Antibody Fv substitutions against a GyrI-like protein

The target was a GyrI-like small molecule binding domain-containing protein.

Target sequence: MTLHTFPKQKYVVFKHFGPSNEIPYTYGELWKVFDRGGYKIKVGMPEIEIVKSNMFGKEETAEYEMEIWLPVQ

Starting Fv, with each chain numbered sequentially: VH: QVQLVQSGAEVKKPGASVKVSCKASGYDFIPNFFHWVRQAPGQGLEWMGRIDPLLGYTKYAPRLQDRVTMTRDTSTSTVYMELSSLRSEDTAVYYCARMRNGTLAYWGQGTTVTVSS VL: DVVMTQSPLSLPVTLGQPASISCKSSQSLLDKYGYIELNWFQQRPGQSPRRLIYEASKRSSGVPDRFSGSGSGTDFTLKISRVEAEDVGVYYCMQDLKQTDTFGQGTRLEIK

The predicted pose of the binder on its target:
Amino acid sequence: MTLHTFPKQKYVVFKHFGPSNEIPYTYGELWKVFDRGGYKIKVGMPEIEIVKSNMFGKEETAEYEMEIWLPVQ
Amino acid sequence: QVQLVQSGAEVKKPGASVKVSCKASGYDFIPNFFHWVRQAPGQGLEWMGRIDPLLGYTKYAPRLQDRVTMTRDTSTSTVYMELSSLRSEDTAVYYCARMRNGTLAYWGQGTTVTVSS
Amino acid sequence: DVVMTQSPLSLPVTLGQPASISCKSSQSLLDKYGYIELNWFQQRPGQSPRRLIYEASKRSSGVPDRFSGSGSGTDFTLKISRVEAEDVGVYYCMQDLKQTDTFGQGTRLEIK
Repeated sequence: MTLHTFPKQKYVVFKHFGPSNEIPYTYGELWKVFDRGGYKIKVGMPEIEIVKSNMFGKEETAEYEMEIWLPVQ
Repeated sequence: QVQLVQSGAEVKKPGASVKVSCKASGYDFIPNFFHWVRQAPGQGLEWMGRIDPLLGYTKYAPRLQDRVTMTRDTSTSTVYMELSSLRSEDTAVYYCARMRNGTLAYWGQGTTVTVSS
Repeated sequence: DVVMTQSPLSLPVTLGQPASISCKSSQSLLDKYGYIELNWFQQRPGQSPRRLIYEASKRSSGVPDRFSGSGSGTDFTLKISRVEAEDVGVYYCMQDLKQTDTFGQGTRLEIK
């Protein structure tokens, strides 16, 4: 296990609810929110997807949820 | 200022494919959608689909989804729309458009595609 | 699928007079974030479409204030307070509620 640290970075956090095959639609809604909010993505910083362990095995169910963290300038 | 410059006019035979390009400048290529909209002669506007240039996710109009493919090349700030199995009814001006304020704001100059035998 | 219905489809107007175009949707265009997903476009003869109005009532940059949009839910209106010769063209409403765009049939505005 290797420790990695990231520089201080702002993120917009967006929550997905529903089966994992609907995540692309959630990104589409996020892009509209981004554009309306005047946010600009921070080029060169990765997006982060967070899934809590209690969601493992539930990916195809309506009760699945996860977070999408997008870096902003 | 944002510019969307599309590839030139095309003449195709029925059954062929066409690939139209749309190059963006003066605006960050990521993260907002490119949309494709077409207009047959004397007709209204018909939405064809959209592509997320960051992740490549696409959504197509149901009546076209079996024949349309949209791709992007982030290194050249270019999106592409390919329509296969062309019919005479596909004769149209094809527009790319880009979001601002959550909806379509910037439009390319249009690409005329003529399908004739 | 959201159906967008415009009326009238043909609109002859005397220069300097007001014009009004109606757009009705088959379902509410209010999204879960509180935005009204209704837009108006102008297409002058031989040109690409140009956005006039977004979020039902917000004018795009460079659009004259004689253009105004109103409405909510399923009923929307574009008004031109005084029609000028440059306003000739086809006007489209469009919804983008579920990341699939749907245009109305268009309203052709002509000077009589």

Nothing here was measured; every structure and every effect on binding is a computed prediction.

The first mutant carried heavy-chain Tyr57→Phe, where the tyrosine lay against target Pro24 and Tyr27. Set against the starting design, the initial incumbent, it was predicted to be an equivalent binder. Phenylalanine kept both contacts, so the hydroxyl seemed dispensable. Only improvements were carried forward, so tyrosine stayed.

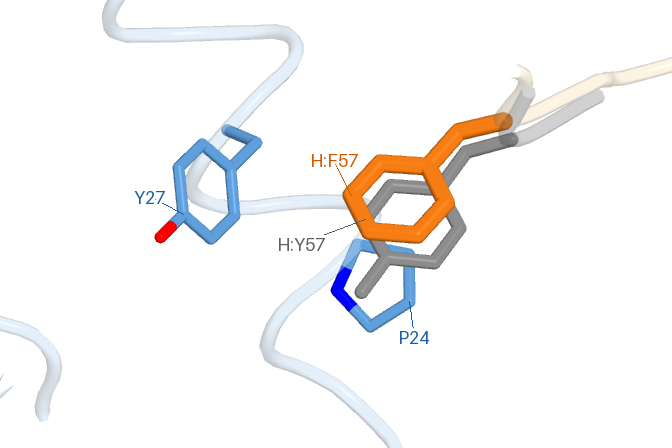
Heavy-chain Tyr57→Phe beside target Pro24 and Tyr27, with the old side chain gray, the new one orange and target residues blue. These views use one predicted model apiece and draw its polar contacts as dashes; only those that persist from model to model count as bonds in the text.

Next came heavy-chain Asn101→Trp, in CDR-H3, where the asparagine made a backbone hydrogen bond to target Asp35. The short version of the prediction: likely no change. Tryptophan kept that bond, which presumably needed no particular side chain, and leaned on target Asp35 and Arg36 without evident benefit.

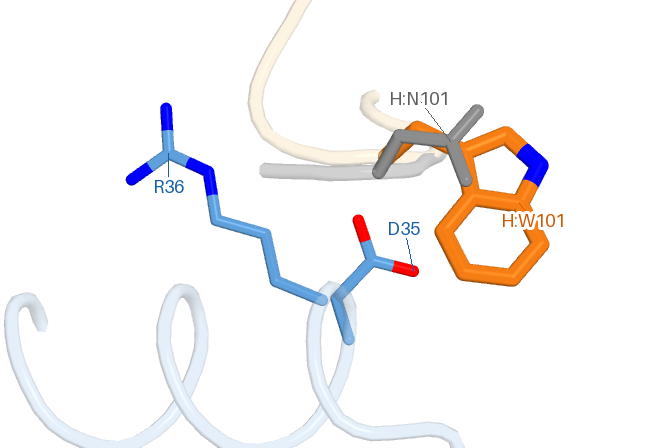
Heavy-chain Asn101→Trp with target Asp35 and Arg36.

Heavy-chain Pro31→Phe replaced a CDR-H1 proline that touched target Trp31 and Phe34. This sequence was modelled as binding with unchanged tightness. The phenyl ring met target Ile41 and Val43 instead, apparently trading one hydrophobic patch for another of similar worth.

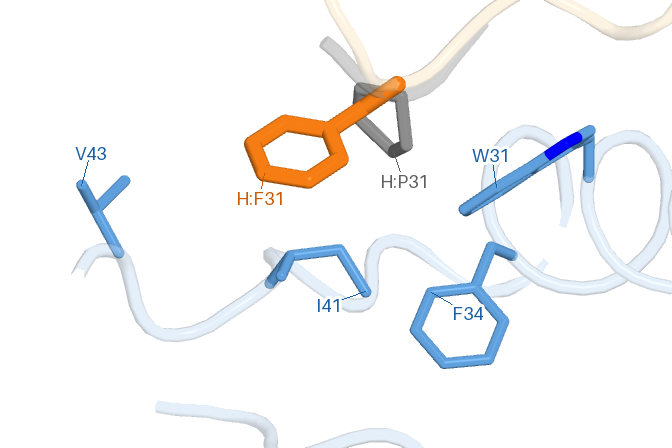
Heavy-chain Pro31→Phe with target Trp31, Phe34, Ile41 and Val43.

Light-chain Asp96→Tyr/Gln99→Lys altered CDR-L3. The aspartate had held target Lys32 by a salt bridge and a backbone hydrogen bond, while the glutamine bonded to the backbone of target Tyr25 and touched Tyr25, Gly28 and Glu29. As computed, the mutant underperformed the incumbent. It could not be placed reliably on the target, so its contacts were unknown. Losing the charge partner of Lys32 was a plausible cause, but neither substitution was tested alone.

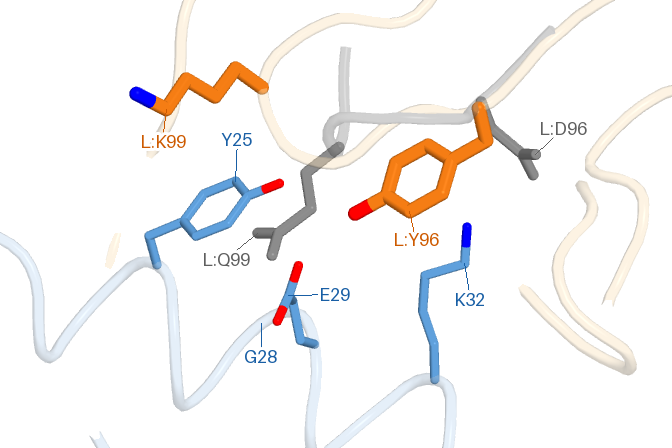
Light-chain Asp96→Tyr/Gln99→Lys, laid onto the incumbent's pose, with target Tyr25, Gly28, Glu29 and Lys32.

Light-chain Ser60→Asp changed a CDR-L2 residue with no consistent target contact. Relative to the incumbent, it made the predicted interaction neither stronger nor weaker. The aspartate found no partner either, and was probably too distant for its charge to matter.

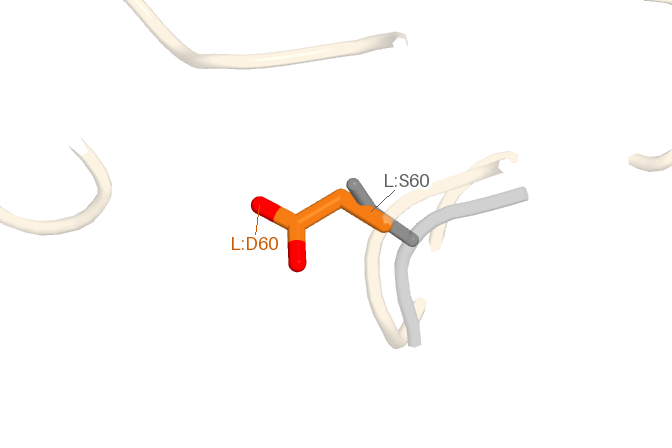
Light-chain Ser60→Asp, with no target residue near enough to draw.

Heavy-chain Asp52→Asn/light-chain Tyr35→Phe replaced an aspartate that touched and hydrogen-bonded to target Trp31, and a tyrosine that rested on target Arg36. The mutant was expected to lose affinity. Its binding geometry was too uncertain to read. An amide may accept the indole's hydrogen bond less well than a carboxylate, but the missing tyrosine hydroxyl could also have been responsible.

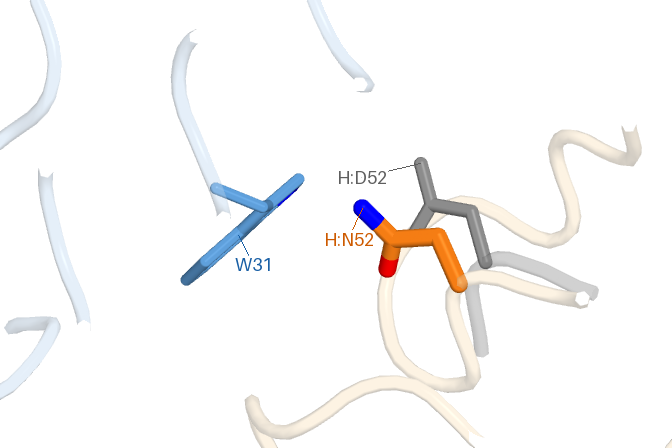
Heavy-chain Asp52→Asn with target Trp31.

Light-chain Tyr35→Trp enlarged that same CDR-L1 neighbour of target Arg36. Against the incumbent, it was an equivalent binder in the prediction. Tryptophan stayed on Arg36 and also reached target Val33, suggesting room for a larger ring but little reward for it.

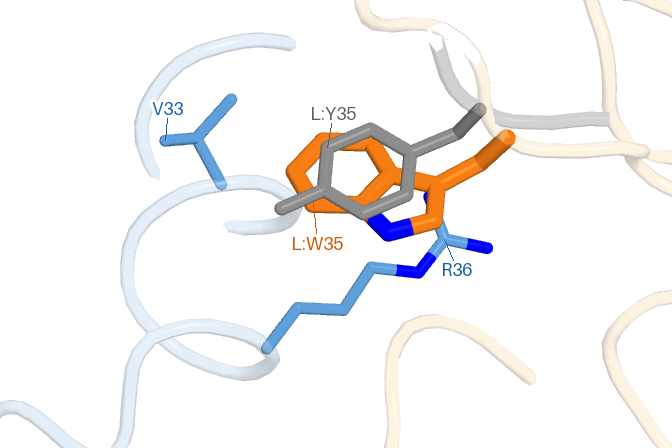
Light-chain Tyr35→Trp with target Val33 and Arg36.

In heavy-chain Leu54→Ile/Asn101→Asp, the leucine had touched target Trp31 and the asparagine had made its backbone bond to target Asp35. In short, predicted binding likely did not change. Isoleucine lost steady contact, aspartate kept the backbone bond, and heavy-chain Ile30 now met target Asp35. These shifts may have been minor or may have cancelled.

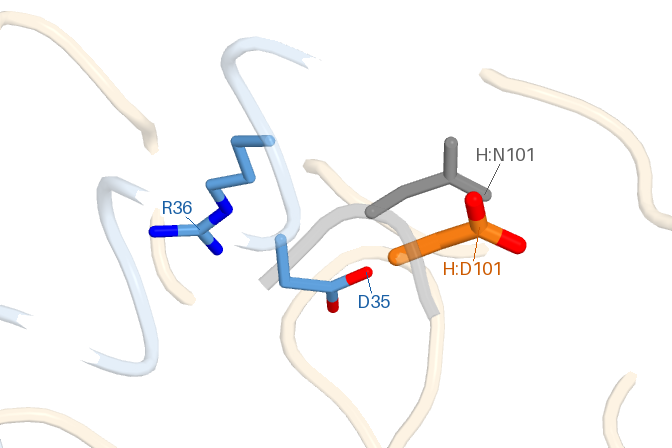
Heavy-chain Asn101→Asp with target Asp35 and Arg36.

Light-chain Asp31→Tyr replaced a salt-bridge partner of target Arg36. The modelled sequence bound as tightly as before. Tyrosine touched and hydrogen-bonded to target Glu29, while light-chain Asp96 lost its bridge to target Lys32. The new contact may have compensated, and neither salt bridge appeared indispensable here.

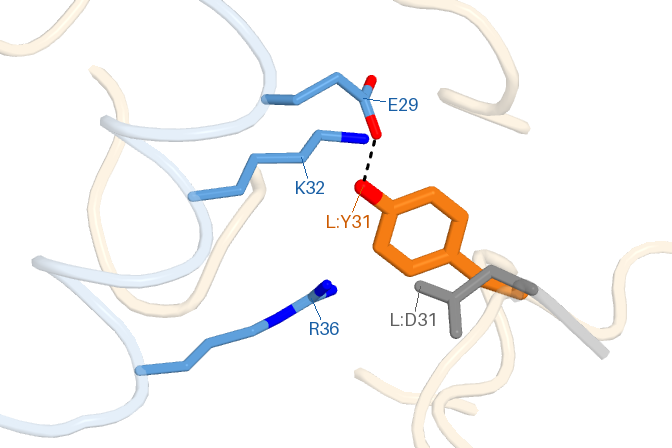
Light-chain Asp31→Tyr with target Glu29, Lys32 and Arg36.

Heavy-chain Pro31→Ala/Leu55→Lys changed the proline on target Trp31 and Phe34 and a CDR-H2 leucine on target Tyr27. In the computed assessment, the mutant outperformed the incumbent, and it took that place. Alanine touched target Trp31 and Ile41. Lysine kept the Tyr27 contact and formed salt bridges with target Glu47 and Glu49, while heavy-chain Asp28 reached target Ile41 and heavy-chain Leu54 reached Glu47. Lysine plausibly suited the site by offering a hydrocarbon stem to the ring and a positive tip to the acids, although its share of the gain was not isolated.

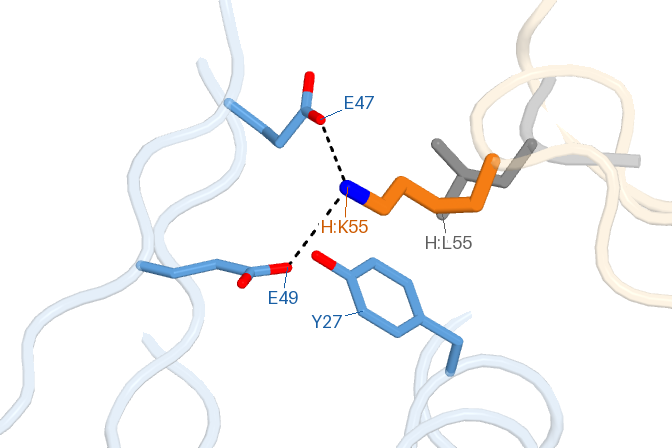
Heavy-chain Leu55→Lys with target Tyr27, Glu47 and Glu49.

On that background, heavy-chain Phe33→Leu replaced a CDR-H1 ring lying against Gly28 and Trp31 of the target helix. It made the predicted interaction stronger, and the mutant became the incumbent. Leucine touched only Trp31, so added contact did not explain the gain. Perhaps a smaller hydrophobic side chain let the helix sit more comfortably.

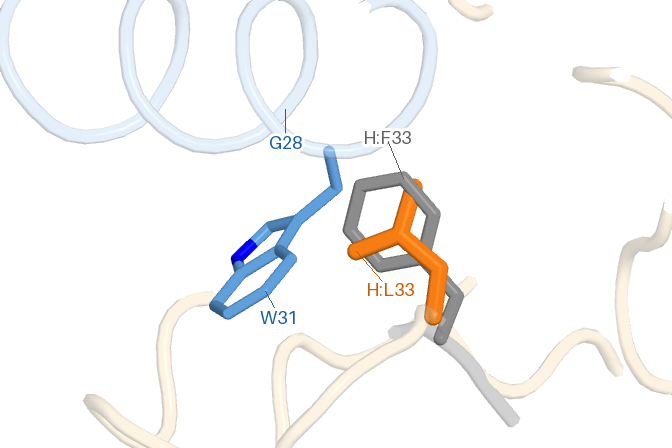
Heavy-chain Phe33→Leu with target Gly28 and Trp31.

Heavy-chain Lys55→Arg exchanged the lysine that lay on target Tyr27 and bridged Glu47 and Glu49. The mutant was predicted to lose a great deal of affinity. Arginine touched target Tyr27 and Trp31 but bridged only Glu47. Heavy-chain Ile30 and Ala31 left target Ile41 and heavy-chain Leu54 left Glu47, though light-chain Gln99 picked up target Glu29. Positive charge alone was apparently insufficient: the broad guanidinium group may have fitted the acid pair poorly and displaced its neighbours.

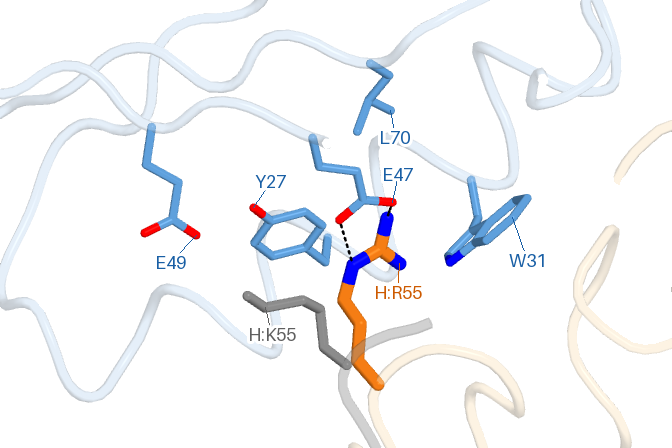
Heavy-chain Lys55→Arg with target Tyr27, Trp31, Glu47, Glu49 and Leu70.

Heavy-chain Leu54→Trp/light-chain Tyr33→Phe changed a leucine touching target Trp31 and Glu47 and a tyrosine touching target Val33. The prediction, briefly: likely no change. Tryptophan kept both partners, added target Ile41 and hydrogen-bonded to Glu47, whereas phenylalanine only grazed target Glu29 and Val33. Some packing appeared elsewhere, but heavy-chain Asn32 lost a hydrogen bond to target Asp35, so gains and losses may have balanced.

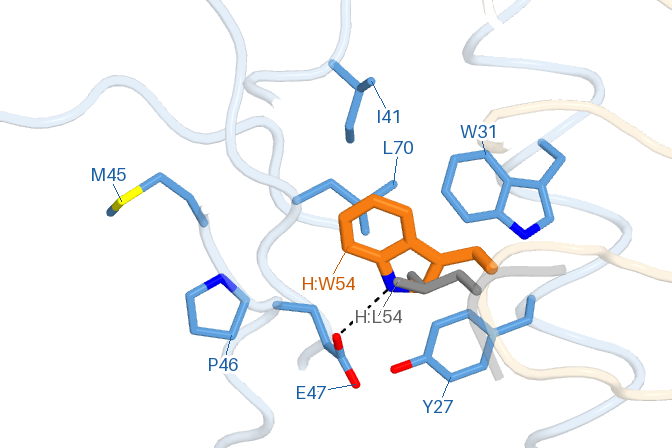
Heavy-chain Leu54→Trp among target residues including Trp31, Ile41 and Glu47.

Heavy-chain Leu33→Asp/Met99→Val replaced two residues on target Trp31, of which the methionine also touched target Lys32. The sequence was modelled as binding more loosely. Aspartate merely brushed Trp31, valine made no lasting contact, and light-chain Asp96 lost its bridge to Lys32. Stripping hydrophobic cover from the indole was the likely cost, though the blame could not be divided.

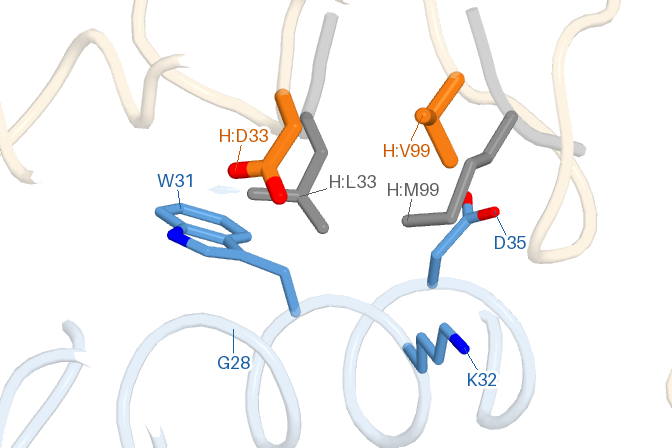
Heavy-chain Leu33→Asp/Met99→Val with target Gly28, Trp31, Lys32 and Asp35.

Heavy-chain Asp52→Trp revisited the hydrogen-bond partner of target Trp31. As computed, this binder fell far below the incumbent. The new ring touched target Tyr27 and Trp31 without that bond. Heavy-chain Ile30, Asn32 and Leu54 also lost their respective interactions with target Ile41, Asp35 and Trp31, suggesting that bulk disturbed the surroundings besides removing an acceptor.

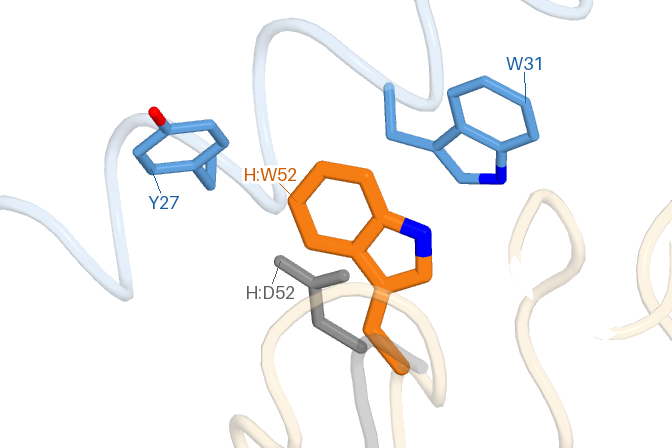
Heavy-chain Asp52→Trp with target Tyr27 and Trp31.

Heavy-chain Ile30→Leu reshaped a CDR-H1 side chain resting on target Ile41. The predicted interaction became neither stronger nor weaker. Leucine left Ile41 and only skimmed target Trp31, so the original contact probably contributed little.

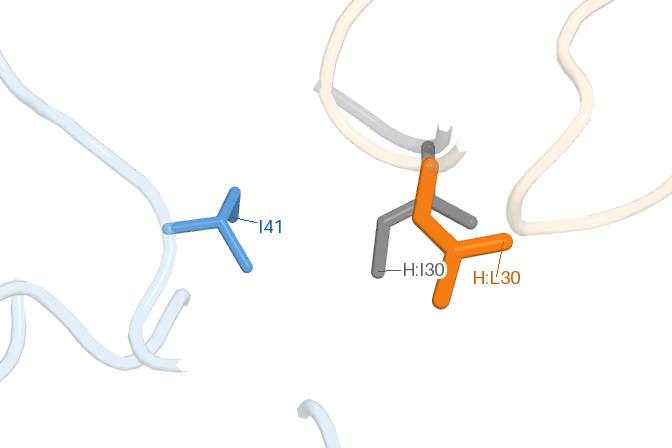
Heavy-chain Ile30→Leu with target Ile41.

Heavy-chain Asp52→Glu lengthened the acid bonded to target Trp31. The mutant was expected to gain affinity and became the incumbent. Glutamate kept the hydrogen bond and packing and also reached target Tyr27. Heavy-chain Ala31, Leu33 and Met99 gained contact with target Phe34, Lys32 and Asp35, respectively, while heavy-chain Ile30 left Ile41 and heavy-chain Asn32 lost its bond to Asp35. The extra methylene probably allowed a better fit while preserving the acceptor.

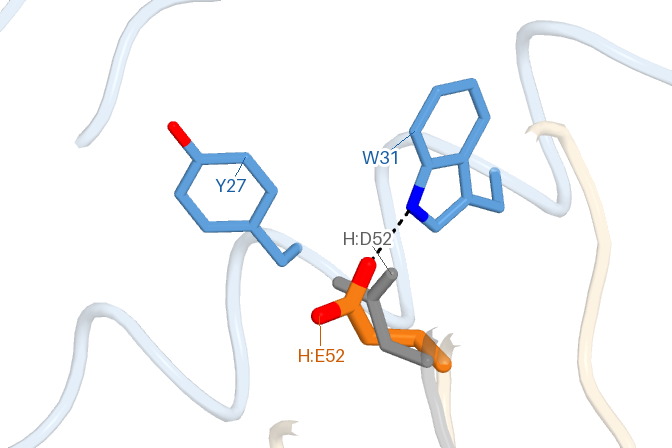
Heavy-chain Asp52→Glu with target Tyr27 and Trp31.

Heavy-chain Leu33→Phe restored the starting residue where leucine now touched target Trp31 and Lys32. Set against the incumbent, it was a weaker predicted binder. Phenylalanine touched only target Gly28, and heavy-chain Ala31 and Glu52 lost target Phe34 and Tyr27, respectively. This supported the idea that the ring was too bulky here.

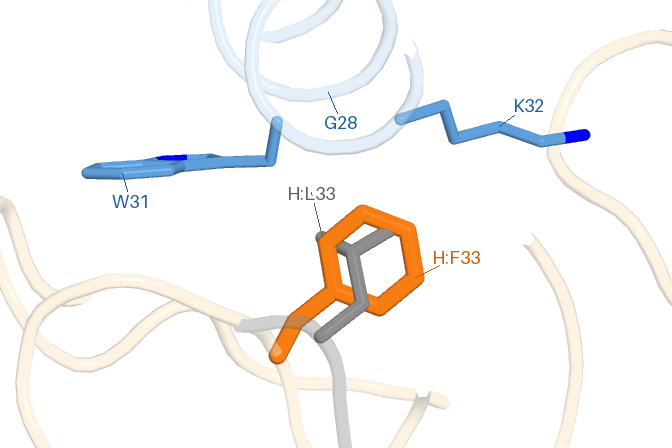
Heavy-chain Leu33→Phe with target Gly28, Trp31 and Lys32.

The best design overall carried heavy-chain Pro31→Ala/Phe33→Leu/Asp52→Glu/Leu55→Lys and an unchanged light chain. It was predicted to bind far better than the start, with a confidently modelled interface.

Final Fv: VH: QVQLVQSGAEVKKPGASVKVSCKASGYDFIANLFHWVRQAPGQGLEWMGRIEPLKGYTKYAPRLQDRVTMTRDTSTSTVYMELSSLRSEDTAVYYCARMRNGTLAYWGQGTTVTVSS VL: DVVMTQSPLSLPVTLGQPASISCKSSQSLLDKYGYIELNWFQQRPGQSPRRLIYEASKRSSGVPDRFSGSGSGTDFTLKISRVEAEDVGVYYCMQDLKQTDTFGQGTRLEIK

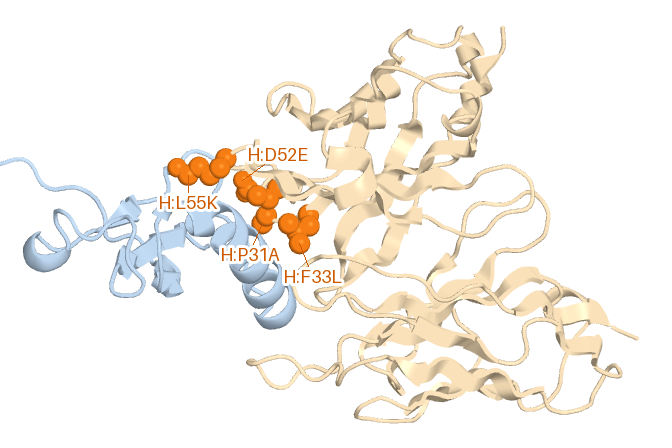
The final complex, with the target pale blue, the binder pale orange and side chains that differ from the start as orange spheres.

The predictions favored a close fit around target Trp31: leucine at heavy-chain 33, glutamate as the hydrogen-bond acceptor at heavy-chain 52, and nonpolar cover from heavy-chain Ala31, Leu54 and Met99. At heavy-chain 55 they favored lysine, which reached both target Glu47 and Glu49, while either tyrosine or phenylalanine served at heavy-chain 57. Target Asp35 was held by heavy-chain Arg100 and the adjoining backbone. Light-chain Glu37, Glu55 and Asp96 supplied acids for target Lys32 and Arg36, and light-chain Gln99 bonded to the backbone of target Tyr25.

The predictions argued most strongly against tryptophan at heavy-chain 52 and arginine at heavy-chain 55, and also against phenylalanine at heavy-chain 33. They disfavored, as pairs, heavy-chain Leu33→Asp/Met99→Val, light-chain Asp96→Tyr/Gln99→Lys and heavy-chain Asp52→Asn/light-chain Tyr35→Phe. Larger aromatic rings elsewhere brought no predicted gain; side-chain length and shape near target Trp31 and the two glutamates mattered more.